The target is a tail assembly chaperone from Streptomyces.

Target sequence: MAEALRDGRGGILGLVRLLSEYGEAVEADLRETYGVRLGDLFARDAGGRPLLTWRELSSYVRQLPARARTRLAMGETDGVWGLQEHLQALTIDELRVANWQRANEGVKQSKQTKPPAPLTRPGVGRGRDKNSPERIAKRKAALERAADRRRAIAAGEIT

Starting minibinder sequence: MKLKELLEDGGEDIILSPEEQKEAASLLKKILKRKFPDVSDEDLEFLDGYDTLQSKLEGALDFIIMQLKDNNSQQEIFDFKASFADDVEEAAAQ

Modelled complex:
């Protein structure tokens, strides 16, 4: 039992956690990129089929562009720059070095200014801790609200 | 964390043996009855009908949606499902 759950759980359970932590970013990205409403997960067509299935959602999210809000919110920035941006950064670095060389032409080495540092490039993003105290508290609060509502319904206090 | 790492192998369907199907259904029913004490065993019999782990999990998540959609915001439902996911992983670790 535990082996089967371990082997299969990463996909759909990961998607569920993504929606809890980054739901607003996912909703905006789906609307912008595909014209899809995240709320269609909660709706059925006339044949009783979901308007948006978990499989469709997984596929859409996995193919979000490098600059998607969801990727940036997760700290995934390694794909934000393409070749053109990298070439522009290299060009700026060379111009800064050339300007520094001109400014220090004929200056004694001991009196020269410090050479310029390269422009900072986007790095490989590190994932956020999905089990941070804040995220755990948020999930616990949602569970408590749902439990309180169901208790109130069972007690006949609301419908 | 990268998006592909979070969703890795998300489309993989693991076909369960008859014994594994029974165990998975029992586990998911136990978790769902704890979260929704008013739900009958008959209401959860649909979990017996799926032959893959992914389809059982999808069915359970859809059941949660149907229980909560009329009285909870979209974000509250997502947070509840994350709590369900935590319970599944806890049970899998045992």

All structures and binding outcomes described here were computed, and none was measured in an experiment.

## Step 1: Asp9Trp

Asp9, in a binder loop, only grazed the target's Gly11. Replacing it with tryptophan was predicted to be harmless but no improvement. The ring lay against the target's Gly11 and Ser58, yet covering these small residues apparently offered little. The starting sequence remained the working design.

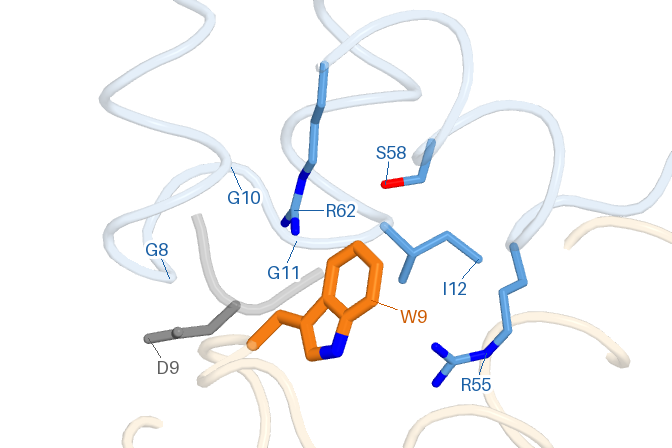
Asp9Trp near the target's Gly11, Ser58 and Arg62, with the old side chain in gray, the new one in orange and target residues in blue. These views use one predicted model apiece and draw its polar contacts as dashes; the text counts only contacts that most of the models share.

## Step 2: Met1Glu

The binder's first residue, Met1, brushed the target's Met74, Gly127 and Lys130. Glutamate here was predicted to be harmful and was dropped. It made a backbone hydrogen bond to the target's Glu76 but brought a negative charge close to Asp78. The binder's Lys2 gained backbone hydrogen bonds while losing its salt bridge to Asp78, and its Leu6 came away from Met74. Repulsion from this acidic target loop probably outweighed the new bonds.

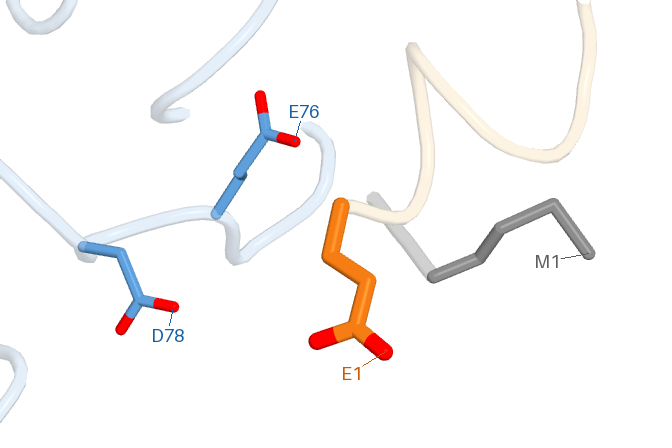
Met1Glu beside the target's Glu76 and Asp78.

## Step 3: Phe80Lys

Phe80, in the binder's fifth helix, had no lasting contact with the target. The prediction for lysine was harmful, so phenylalanine stayed. Lysine found no partner either, and the binder's Gln74 lost its hydrogen bond to the target's Glu27. The contacts do not clearly explain the result, though the aromatic ring may have supported the binder's own fold.

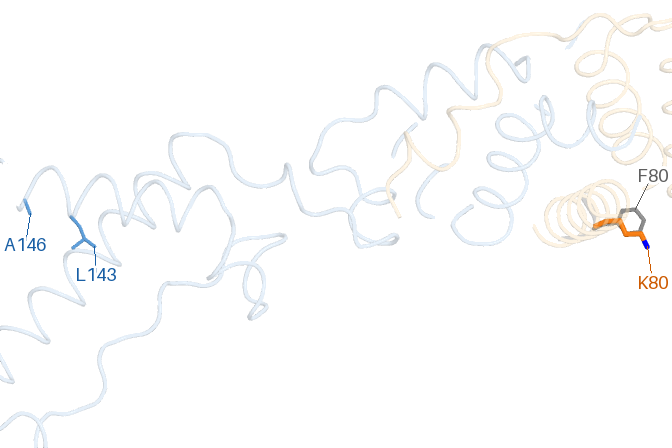
Phe80Lys with the target's Leu143 and Ala146.

## Step 4: Gln74Ile

In the same helix, Gln74 hydrogen-bonded to the target's Glu27 and rested against Phe42. Isoleucine was predicted to be harmful and was set aside. It preserved the Phe42 contact but could not make the hydrogen bond. A short, branched, nonpolar side chain may be a poor match for a site bordered by an acidic group.

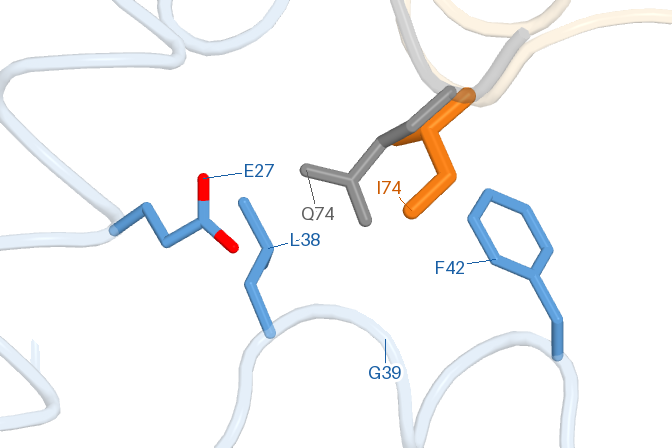
Gln74Ile among the target's Glu27, Leu38, Gly39 and Phe42.

## Step 5: Ala82Ile

Ala82, also in the fifth helix, lightly touched the target's Val16 and Ser20. Enlarging it to isoleucine was predicted to be harmful, and alanine was retained. The new side chain pressed against the target's Arg17 and Ser20, while the binder's Asp9 gained a salt bridge to Arg62. Those gains do not explain the decline; perhaps the extra bulk fitted poorly between closely apposed helices.

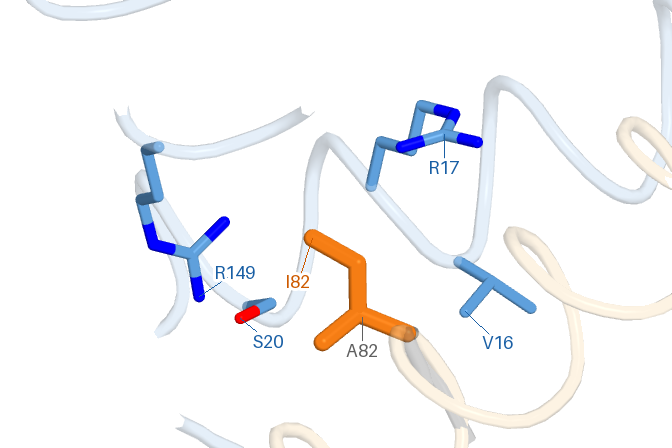
Ala82Ile facing the target's Val16, Arg17 and Ser20.

## Step 6: Leu53Ile

Leu53, in the binder's fourth helix, lay against the target's Leu5 and Gly8. Isoleucine came out as harmless in the prediction, with no advantage, and was not adopted. It held both contacts and reached the target's Arg9, as did the binder's Leu57. The site seemed indifferent to where the side chain branched.

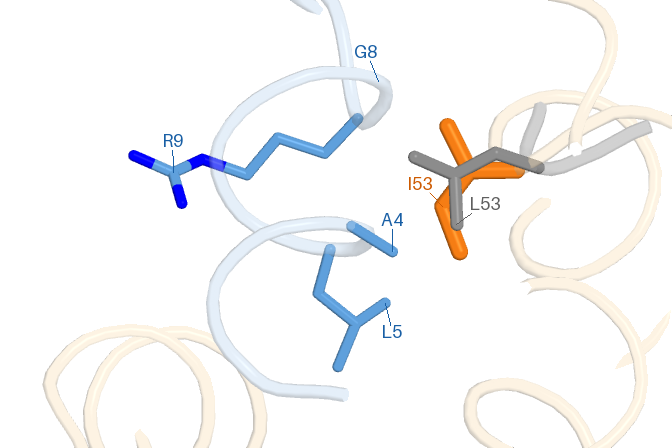
Leu53Ile near the target's Leu5, Gly8 and Arg9.

## Step 7: Ser55Glu

Ser55, further along the fourth helix, did not consistently touch the target. The change to glutamate was predicted to be neutral, leaving the working design as it was. Glutamate also stayed clear of the target, so its charge presumably had nothing nearby to act on.

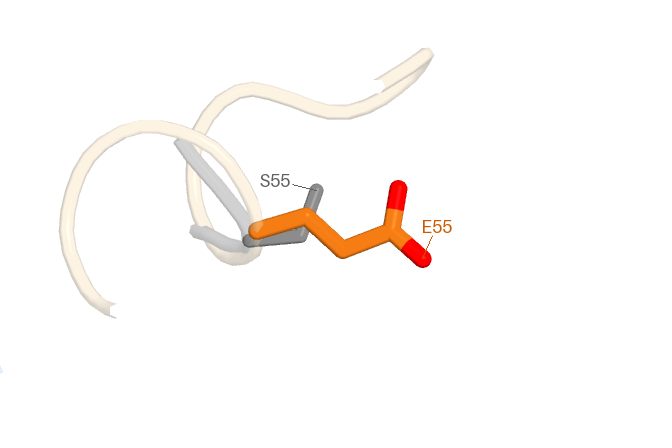
Ser55Glu, with no target residue close enough to show.

## Step 8: Ile77Lys

From the binder's fifth helix, Ile77 leaned on the target's Phe42. Lysine was predicted to be severely harmful and was discarded. The complex could no longer be modelled with confidence, so no new contacts could be assigned. Most likely, a charged group was costly to bury in the hydrophobic patch around Phe42.

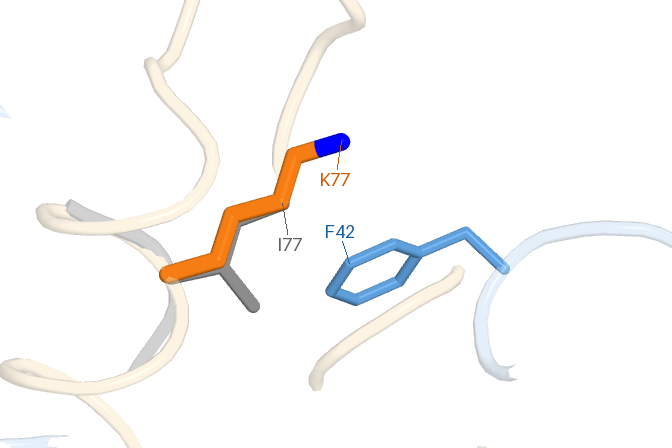
Ile77Lys and the target's Phe42.

## Step 9: Asn71Glu

Asn71, in the loop before the binder's fifth helix, made glancing contact with the target's Arg149 and Ile153. Glutamate was predicted to be helpful, and the edit entered the working design.

Glu71 itself had no persistent partner, but the binder shifted on the target. Its Met1 gained packing and a backbone hydrogen bond with the target's Met74, and its Leu6 reached Arg17. Meanwhile, the binder's Leu7 left the target's Val61, and its Gln74 and Gln75 lost hydrogen bonds to Glu27 and Ser20, respectively. This exchange gives no clear explanation. Longer-range attraction to the target's arginine-rich C-terminal region is one possibility.

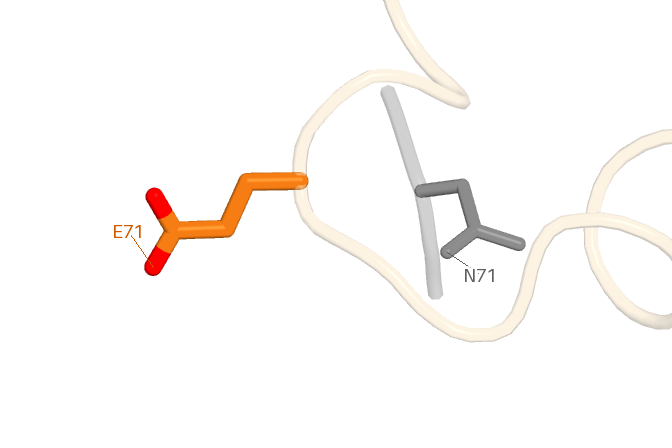
Asn71Glu, with the old binder laid onto the new pose and no target residue close enough to show.

## Step 10: Lys81Met

In the working design, Lys81 of the fifth helix rested against the target's Leu13 and Val16. Methionine was predicted to be helpful here, and it was carried forward alongside Glu71.

Met81 nestled against the target's Val16 and Trp54, and the pose moved again. The binder's Leu7 recovered the target's Val61, its Gln75 regained the bond to the Ser20 backbone, and its Gln74 reached Leu38. The contacts that Met1 and Leu6 had gained in the previous step disappeared. Methionine offers much of lysine's reach without the charge, which probably suited these nonpolar surroundings.

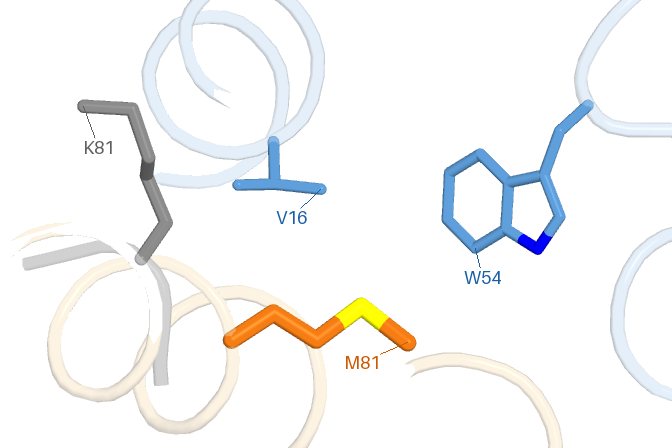
Lys81Met beside the target's Val16 and Trp54.

## Step 11: Asp62Asn

Asp62, in the binder's fourth helix, hydrogen-bonded to the target's Trp54. Asparagine was predicted to be harmless, without a gain, and was not kept. The bond survived, although the binder's Val88 lost touch with the target's Leu5. Either side chain can accept a hydrogen bond from the indole NH, which suggests the charge was dispensable.

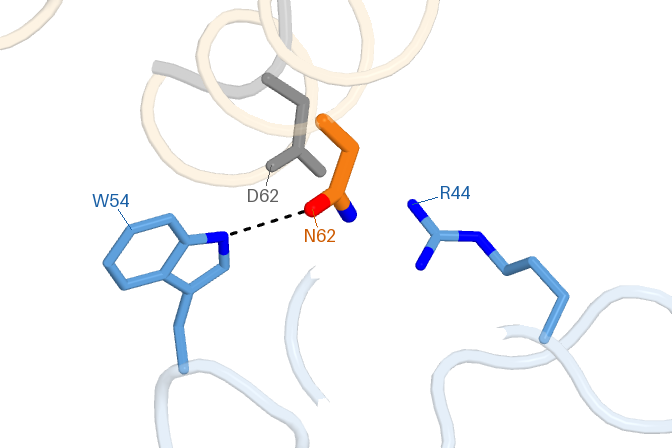
Asp62Asn with the target's Arg44 and Trp54.

## Step 12: Ser83Asp

Ser83 sat in the binder's fifth helix without a regular target partner. Aspartate made essentially no predicted difference, so serine stayed. It formed no contact either, and the binder's Val88 again slipped off the target's Leu5. The position probably lay too far from the interface for its charge to matter.

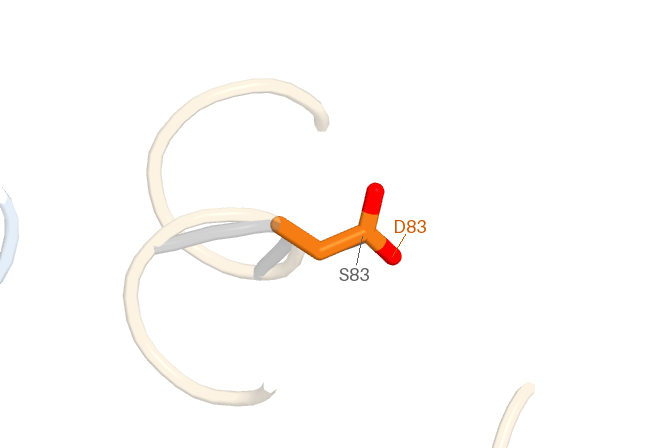
Ser83Asp, with no target residue near enough to draw.

## Step 13: Glu8Ser

Glu8, in a binder loop, shared a backbone-to-backbone hydrogen bond with the target's Gly11. Shortening it to serine was predicted to be harmless, though no better, and the working design stood. The same bond remained, as expected for an interaction that uses no side-chain atoms.

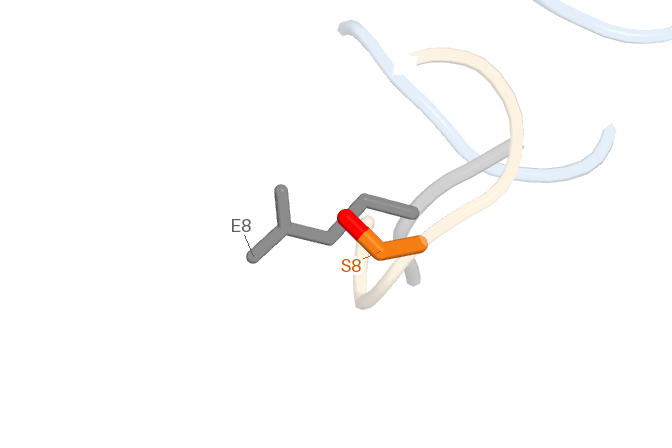
Glu8Ser, shown without any target residues.

## Step 14: Gln74Arg

The binder's Gln74 now lay against the target's Leu38 and Phe42, without its original bond to Glu27. Arginine was predicted to be neutral and was not taken up. It formed a salt bridge with Glu27 and stayed on Phe42, but gave up Leu38. Together with the isoleucine result on the starting design, this suggests that a long side chain with a polar tip fitted here, whether or not it bonded to Glu27.

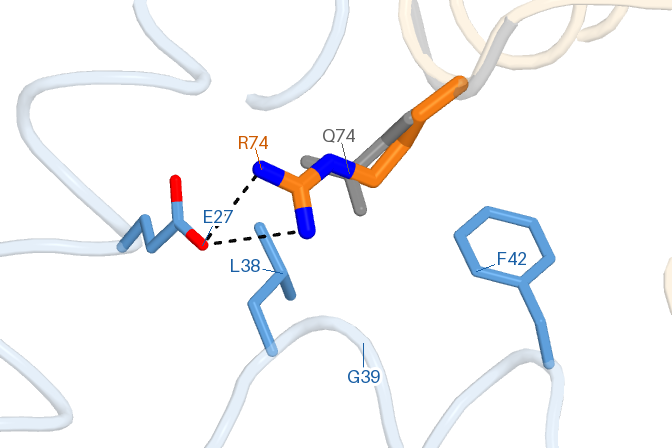
Gln74Arg among the target's Glu27, Leu38, Gly39 and Phe42.

## Step 15: Glu12Leu

The binder's loop residue Glu12 hydrogen-bonded to the backbone of the target's Ile12. With leucine, the predicted effect was harmless but not helpful, and glutamate was retained. Leucine only skimmed the target between Ala4 and Ile12, while the binder's Leu27 and Gln54 picked up the target's Met1 and Ile12, respectively. The added packing may have offset the lost bond.

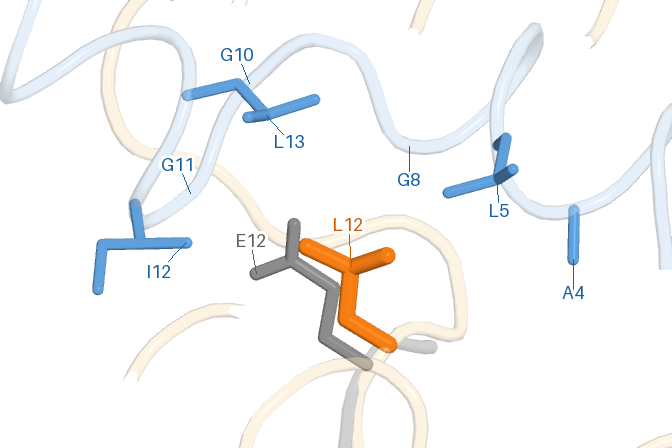
Glu12Leu near the target's Leu5, Gly8, Gly11 and Ile12.

## Step 16: Ile77Leu

The binder's Ile77 still sat against the target's Phe42. Leucine was predicted to be harmless, with no benefit, so isoleucine remained. The Phe42 contact held. Elsewhere, the binder's Leu27 and Gln54 made the same gains as in the previous step, and its Val88 left the target's Leu5. Set beside lysine, this result implies that hydrophobic character mattered more than exact shape.

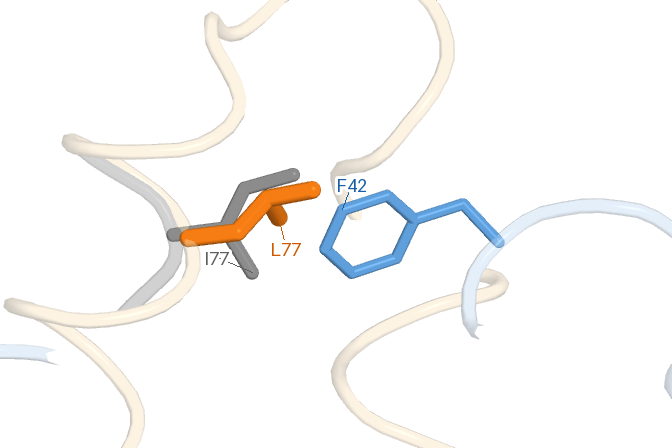
Ile77Leu against the target's Phe42.

## Step 17: Leu53Met

In the working design, the binder's Leu53 touched the target's Leu5. The prediction for methionine was neutral, and the edit was not carried forward. Both this position and the binder's Val88 lost their hold on Leu5. Since neither isoleucine's added contacts nor methionine's losses changed the outcome, this edge of the interface probably contributed little.

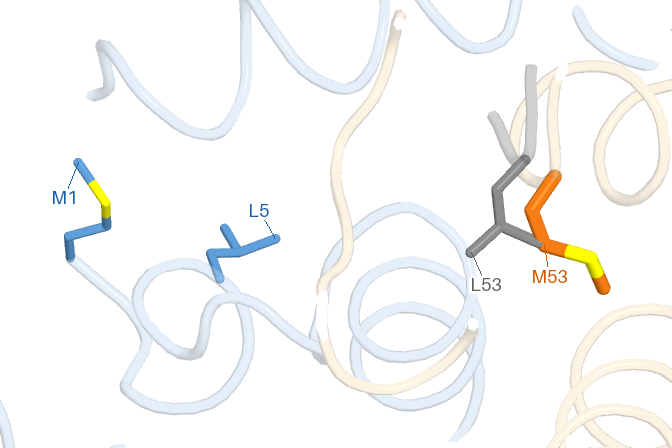
Leu53Met with the target's Met1 and Leu5.

## Step 18: Glu71Asp

The binder's Glu71 had no stable contact with the target. Aspartate was predicted to be harmless but no advance, and glutamate stayed. Asp71 lay against the target's Arg149 and made a backbone hydrogen bond with it, while the binder's Asp62 gained a salt bridge to Arg44. The similar showing of the two acids suggests that charge counted for more than any particular contact.

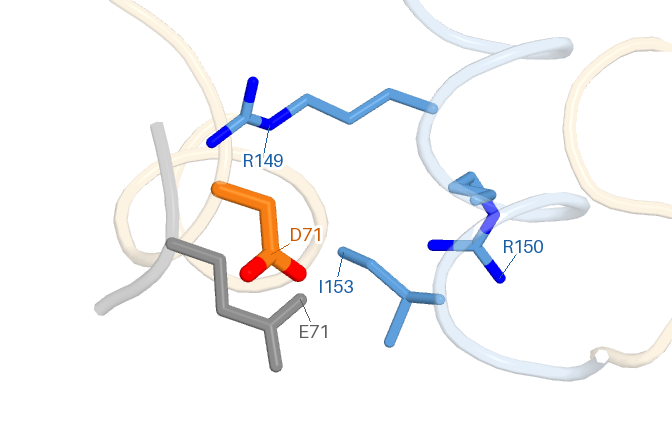
Glu71Asp near the target's Arg149, Arg150 and Ile153.

## What the predictions favor

The best design combined Asn71Glu and Lys81Met. It was predicted to bind far better than the start, with a confidently modelled interface.

Final sequence: MKLKELLEDGGEDIILSPEEQKEAASLLKKILKRKFPDVSDEDLEFLDGYDTLQSKLEGALDFIIMQLKDENSQQEIFDFMASFADDVEEAAAQ

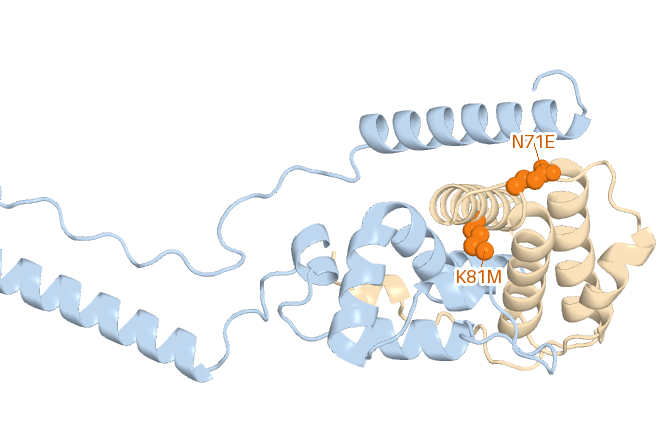
The final complex, with the target in pale blue, the binder in pale orange and the side chains that differ from the start as orange spheres.

The predictions favor a hydrophobic center built from the binder's fourth and fifth helices. Its Leu57, Leu61 and Met81 covered the target's Ile12, Leu13, Val16 and Trp54, while its Ile65, Ile77 and Phe78 gathered around Phe42. The edits support methionine over lysine at binder position 81, and isoleucine or leucine at 77. A second patch, left untested, set the binder's Leu3, Leu6 and Leu7 against target residues including Leu15, Leu18, Val61 and Met74.

Complementary charges surrounded these patches in the model. The binder's Lys2 paired with the target's Asp78, its Asp13 and Glu58 with Arg55, and its Asp86 and Glu89 with Arg17. In the binder, the predictions also favor an acid at 71, a hydrogen-bond acceptor at 62, a long polar side chain at 74, a small one at 82 and phenylalanine over lysine at 80. Positions 8, 9, 12, 53, 55 and 83 tolerated the edits tried.

Above all, the predictions argue against lysine at binder position 77, beside the target's Phe42. They also disfavor an acid at position 1, near the target's Asp78, and isoleucine at 74 or 82. Extra contacts alone did not reliably improve predicted binding.